Student: What is the target, and where does the binder sit on it?

Tutor: It is a DUF3263 domain-containing protein from Rhodococcus, possibly just one domain of it. The site is a short helix and the loop that follows, with a few neighbouring helical residues.

Student: Here is the target sequence: MIDDSAIEDMRIIEFARQWLPYGGGTTGDLLVEFGMTPACYIARLDSILAGPTANQLDPNFRDDLRRFVSVRASRPAPTA

And here is the starting design, a 75-residue minibinder: SEEEERRLRREAEELRERIERLLRELYGLGLPPEKIEYAERYLESVLSSDISAEVKVAILRRLLRNVERVKRQIQ

The predicted pose of the binder on its target:
């Protein structure tokens, strides 16, 4: 049985693959396709990269994606 | 049936109104205008297409859910 979360993760990865050469994609597509803010998208990519799906990615793409995520990581609230 | 199709078109119109209202709220909450404009164009594209009312309603229900999800993420 395929987990809905795993299917969505694959769709998010393919979106990232398509748009990473162009700076990571259009923010409008995130709303319509995934219901995500840019911050949520970055957090989701970080989570995917920390999990088993990352082992299936081409190493060059994975490195590019990690760099993309680290540059765009959301800053947490100041105090906590 | 014609009665069912009429109900679906009415539901699509109601969904459009709810989505438009939420997009205005998101604009007021600070969502960048380009994201609002894209969603508006997408909404218009769906409504003006020659696909069935049943398919329109399905797409609009998903869009409404996605817009609601974004609102929760920025609040």
């Amino acid at each position: 049985m395929i987990d809905d979360s795993a299917i969505e993760d694959m769709r998010i990865i393919e979106f990232a693959r398509q748009w990473l050469p162009y700076g990571g994609g259009t923010t409008g597509d995130l709303l319509v396709e995934f219901g995500m803010t840019p911050a949520c998208y970055i957090a989701r990519l970080d989570s995917i990269l920390a999990g088993p799906t990352a082992n299936q990615l081409d190493p060059n793409f994975r490195d590019d994606l990690r760099r993309f995520v680290s540059v765009r990581a959301s800053r947490p609230a100041p105090t906590a | 049936s014609e009665e069912e199709e009429r109900r679906l078109r009415r539901e699509a119109e109601e969904l459009r109104e709810r989505i438009e209202r939420l997009l205005r709220e998101l604009y007021g909450l600070g969502l960048p205008p380009e994201k609002i404009e894209y969603a508006e164009r997408y909404l218009e594209s769906v409504l003006s297409s020659d696909i069935s009312a049943e398919v329109k309603v399905a797409i609009l229900r998903r869009l409404l859910r996605n817009v609601e999800r974004v609102k929760r993420q920025i609040q």

Tutor: In that numbering, the site runs from target T27 through the G35, M36 and T37 loop to C40, with E8 and R11 nearby. The binder faces it with its second and third helices. All structures and binding outcomes here are computed, not measured. Each design is compared with the template, meaning the best one so far.

Student: Does the binder replacement V67F sacrifice predicted binding strength?

Tutor: Yes, predicted strength is sacrificed. V67, in helix 3, has no steady target contact, and with phenylalanine the binder has no reliable pose. The larger ring may crowd the interface.

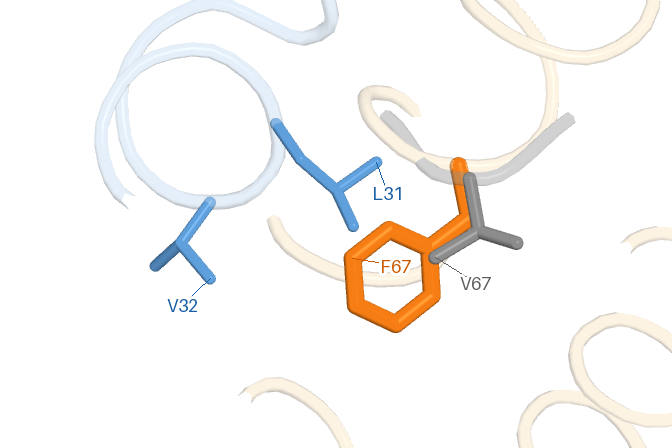
V67F near target L31 and V32, with the old side chain gray, the new one orange and target residues blue. Each close-up shows one of several predicted models, with close polar atoms joined by dashes; the text counts only contacts that most of the models share.

Student: How does Y38H alter the modelled interaction?

Tutor: It leaves it essentially unaltered. Y38, in helix 2, rests against target G28, D29 and V32 and hydrogen-bonds to D29. Histidine keeps that bond and the G28 contact, so the other packing seems dispensable. The template stays.

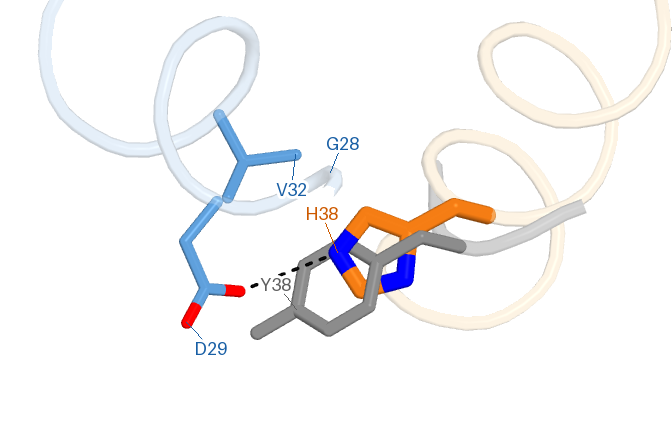
Y38H with target G28, D29 and V32.

Student: Is the R62Q design expected to hold the target as well as before?

Tutor: No, it is predicted to hold less well. R62, in helix 3, lies near target R11, another positive charge. Removing that repulsion might seem helpful, yet glutamine leaves the pose uncertain. The starting contacts don't explain this.

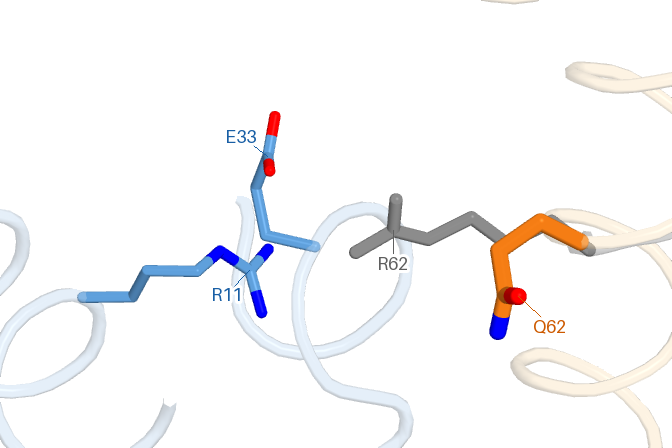
R62Q with target R11 and E33.

Student: Does predicted binding rise after R69F and Q73R together?

Tutor: No, it falls sharply. In helix 3, R69 lies against target G35. Q73 hydrogen-bonds to the backbone of G35 and T37 and to the T37 side chain, and touches C40. No dependable pose remains. Disrupting those bonds is a plausible cause, but either replacement could be responsible.

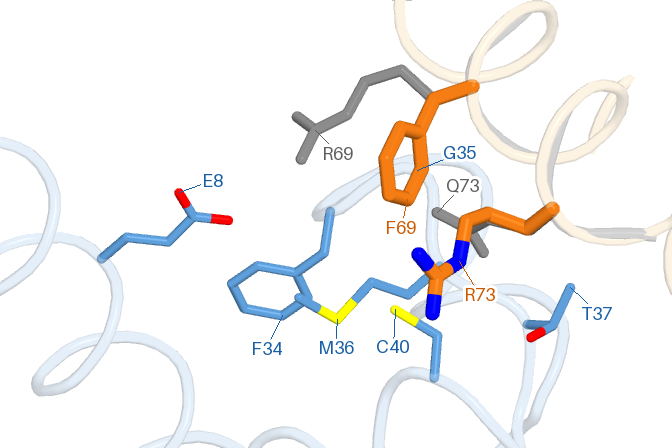
R69F and Q73R laid onto the template's pose, with target E8, F34, G35, M36, T37 and C40.

Student: With Y38N, is predicted binding increased, decreased or unchanged?

Tutor: About unchanged, so the template stays. Asparagine gives up the ring's packing but still hydrogen-bonds to target D29. Tyrosine, histidine and asparagine can all donate to a carboxylate, which suggests that this matters more than size.

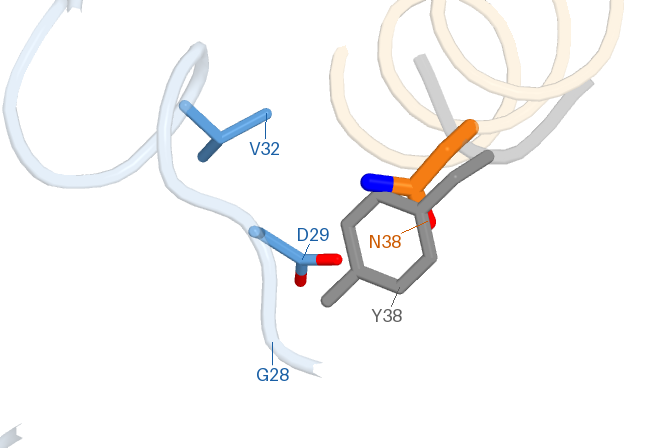
Y38N with target G28, D29 and V32.

Student: Does combining L31F with Q73K favour or disfavour modelled binding?

Tutor: It strongly disfavours it in the model. Binder L31, in the loop before helix 2, only grazes the target's own L31, while Q73 bonds to the target loop. The pair yields no trustworthy pose. Lysine cannot both donate and accept hydrogen bonds as glutamine does, though this design cannot separate the two changes.

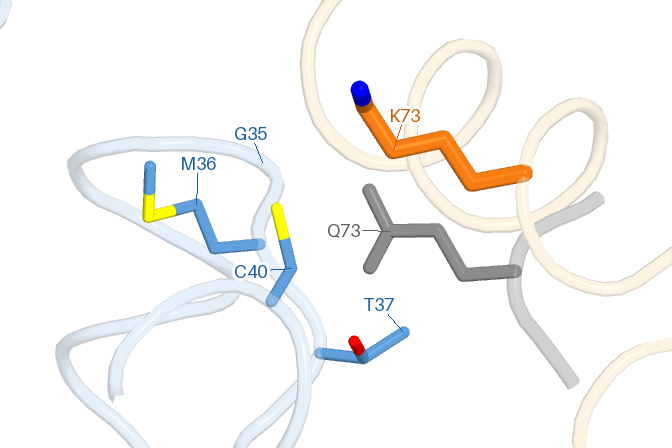
Q73K with target G35, M36, T37 and C40.

Student: Do K35Y and N66T cost predicted strength?

Tutor: Yes, the prediction is weaker. K35, in helix 2, leans on target P38. N66, in helix 3, hydrogen-bonds to the backbone of target V32 and touches G35. The new pose is uncertain. Threonine may be too short for that bond, or tyrosine too bulky.

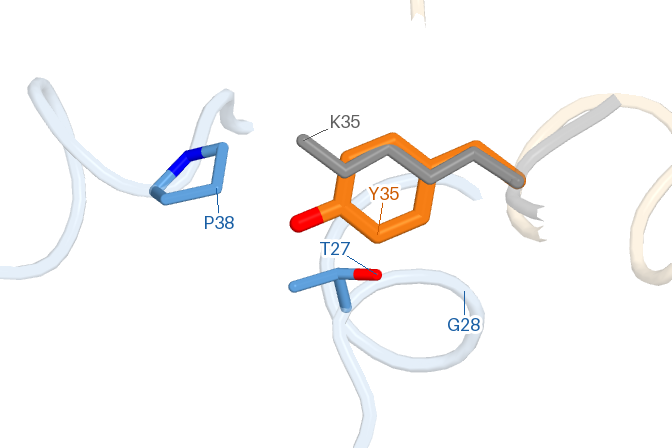
K35Y laid onto the template's pose, with target T27, G28 and P38.

Student: What do R62M and Q73Y do to the modelled interaction?

Tutor: They greatly diminish it, leaving no convincing pose. Methionine removes the charge near target R11, and tyrosine replaces the amide bonded to G35 and T37. All three designs that change Q73 fare very poorly, which hints at its importance, but each carries a second replacement.

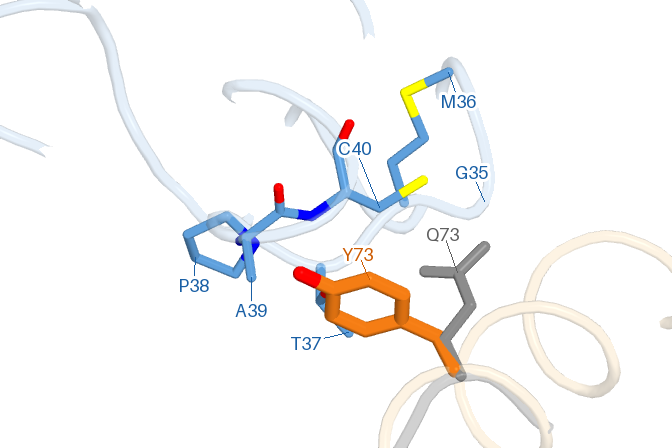
Q73Y laid onto the template's pose, with target G35 through C40.

Student: Should the Y42M design still grip the target as well?

Tutor: No, its predicted grip is far weaker. Y42, in helix 2, presses against target V32, and with methionine the binder finds no settled position. Both side chains can make hydrophobic contacts, so the ring's broad, rigid shape probably matters.

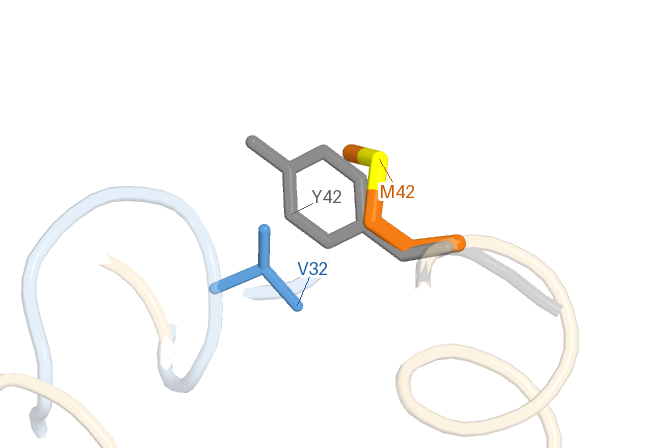
Y42M with target V32.

Student: Does computed binding rise with R10A and K35A?

Tutor: Yes, it rises greatly, and this design becomes the template. Position 10, in helix 1, has no steady target contact before or after. At 35, lysine's contact with target P38 gives way to alanine's with T27. A small side chain may let helix 2 settle more snugly, but neither replacement appears alone, so neither can take the credit.

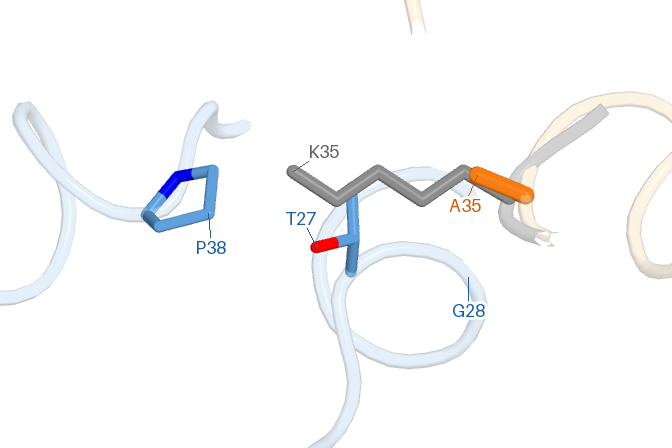
K35A with target T27, G28 and P38.

Student: How would you classify the predicted effect of A39M with N66S?

Tutor: Binding is much decreased in the prediction, and the pose becomes unreliable. A39, in helix 2, just brushes target L31 and V32. N66 bonds to the V32 backbone and, in this template, contacts F34 as well as G35. Methionine may not fit, serine may not reach, or both.

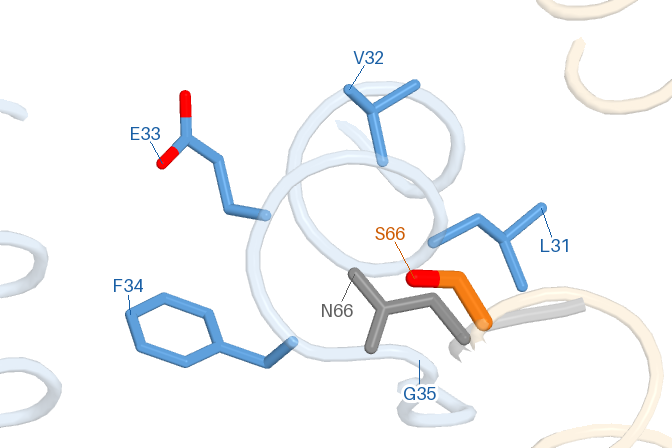
N66S with target L31 through G35.

Student: Do L63Q and R69V favour or disfavour predicted binding?

Tutor: They heavily disfavour it. L63, in helix 3, covers target V32. R69 now forms a salt bridge with target E8, bonds to the F34 backbone and touches G35. The design has no credible pose. Glutamine brings polarity to a greasy contact, and valine lacks arginine's charge and reach, so either could hurt.

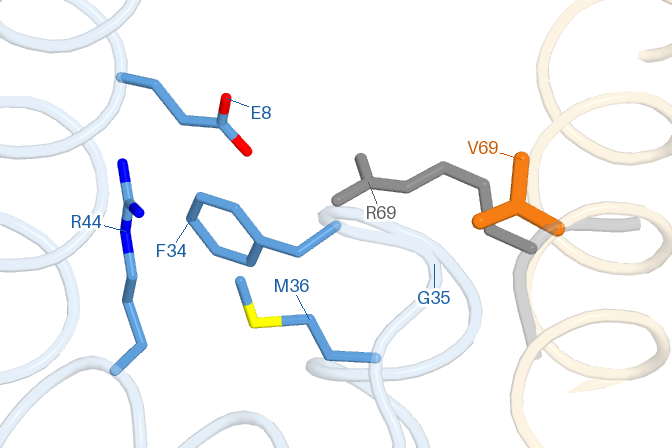
R69V with target E8, F34, G35, M36 and R44.

Student: Does A39N give up any predicted strength?

Tutor: Yes, a great deal. Alanine's light contact with target L31 and V32 gives way to an uncertain pose. A larger, polar group probably fits badly beside those hydrophobic residues. The earlier methionine result is consistent with limited room here.

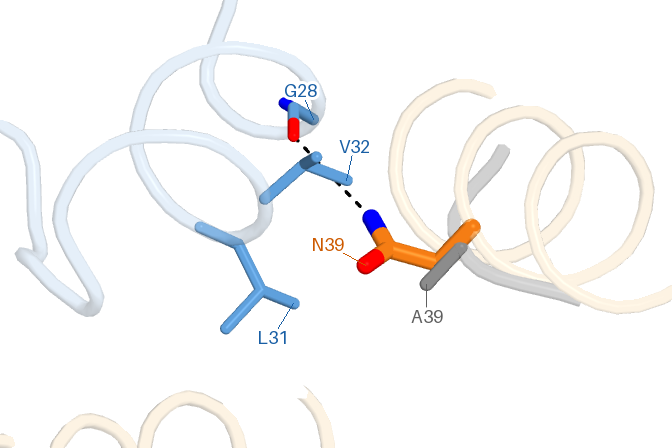
A39N with target G28, L31 and V32.

Student: How does L31F alone change the modelled interaction?

Tutor: It enhances it, and this design becomes the template, keeping R10A and K35A. Where leucine only skimmed target L31, phenylalanine sits against T27, and binder V67 gains contact with target L31. The ring seems to extend the packed surface. This casts suspicion on Q73K in the earlier pairing, although the template differed then.

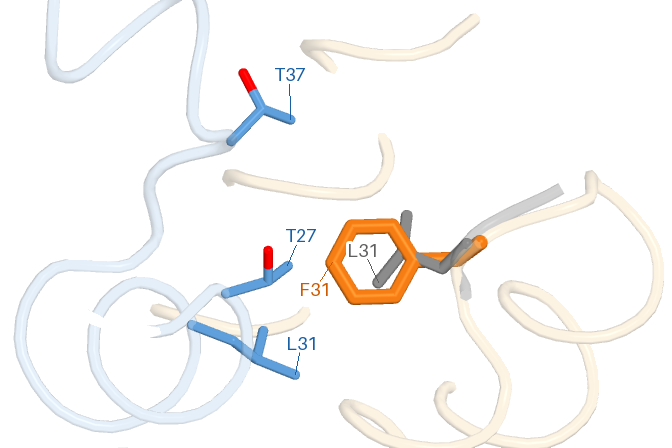
Binder L31F with target T27, L31 and T37.

Student: Is the I74P design predicted to hang on as well as the template?

Tutor: No, less well. Both residues make only glancing contact with target T37. Elsewhere, N66 gains a bond to the target E33 backbone, but R62 loses its own, and V67 loses contact with target L31. Proline may distort the end of helix 3 and shift its fit.

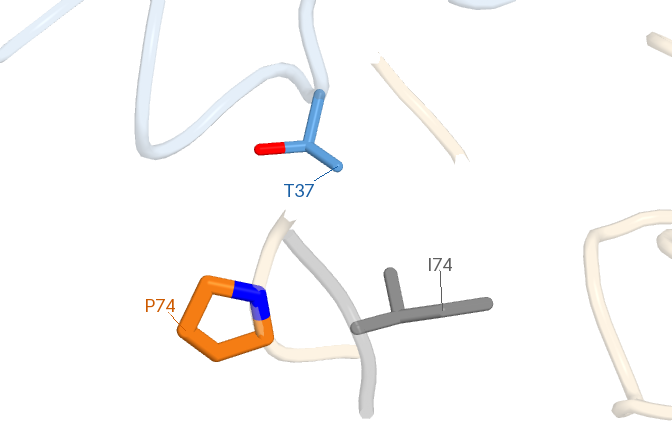
I74P with target T37.

Student: Does expected binding go up after A58R?

Tutor: No, it stays roughly flat. Neither alanine nor arginine at this helix 3 position makes steady contact with the target, so the added charge apparently has no partner there. The replacement is not carried forward.

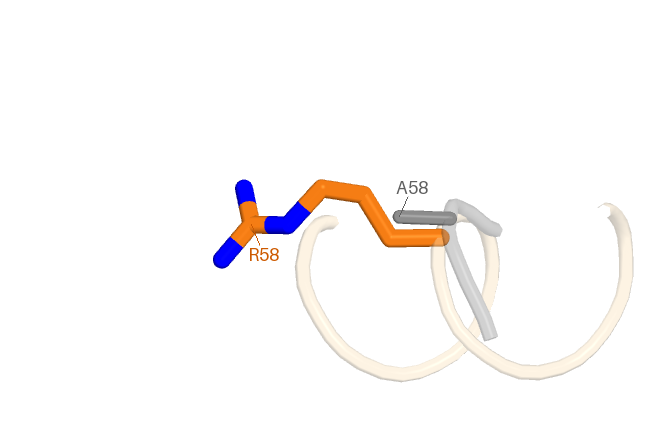
A58R, with no target residue close enough to be drawn.

Student: On the current template, does Y38H increase predicted binding, decrease it or leave it unchanged?

Tutor: It is again about unchanged. Histidine keeps the bond to target D29 and this time packs against G28, D29 and V32, as tyrosine does. R69 loses its bond to the F34 backbone at no evident cost. The template keeps Y38.

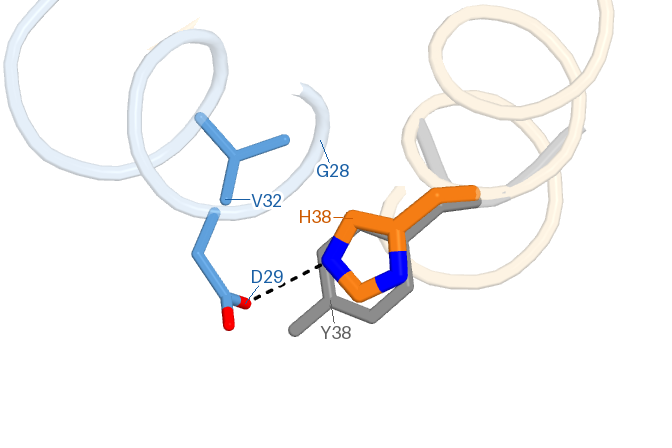
Y38H with target G28, D29 and V32.

Student: Are L26D and Y42R favourable or unfavourable for modelled binding?

Tutor: Very unfavourable. L26, in helix 1, lightly touches target L31, and aspartate loses that contact. R42 still lies against target V32 and adds a salt bridge with E33, while R62 loses its bond to the E33 backbone. The new bridge evidently does not compensate. Losing the ring could matter, as with Y42M, but so could a charge in place of leucine.

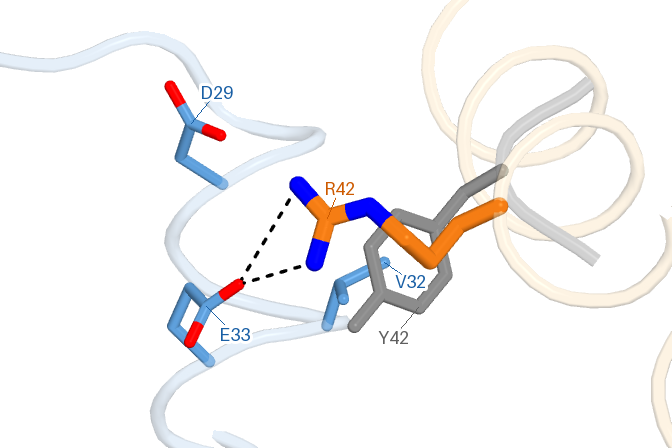
Y42R with target D29, V32 and E33.

Student: Which design is best overall?

Tutor: The one carrying R10A, L31F and K35A. It is predicted to bind far better than the start, with a confidently modelled interface. Its sequence is: SEEEERRLRAEAEELRERIERLLRELYGLGFPPEAIEYAERYLESVLSSDISAEVKVAILRRLLRNVERVKRQIQ

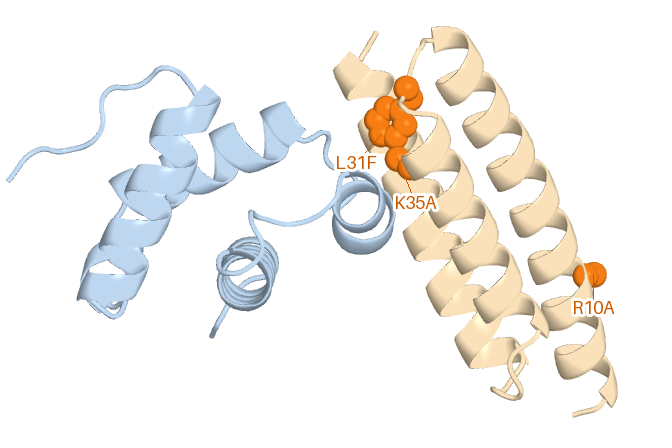
The whole final complex, with the target pale blue, the binder pale orange and side chains that differ from the start as orange spheres.

Student: What does this target want from a binder?

Tutor: The predictions favour hydrophobic cover for its short helix. Binder Y42 and L63 meet target V32, with a ring apparently preferred at 42, and V67 and V70 meet target L31. Target T27 takes binder F31 and the small A35, though alanine's benefit is seen only alongside R10A. Binder position 38 seems to need just a hydrogen-bond donor for target D29.

They also favour polar partners for the target's exposed backbone: binder N66 for V32, and Q73 for G35 and T37. Binder R62 forms a salt bridge with target E33 in the final design despite the nearby R11, and R69 forms one with E8. Of these four, only R62 is replaced alone, so the case for the others is less certain.

The predictions argue against bulk at binder 67, a larger or polar side chain at 39, methionine at 42, glutamine at 62 and proline at 74.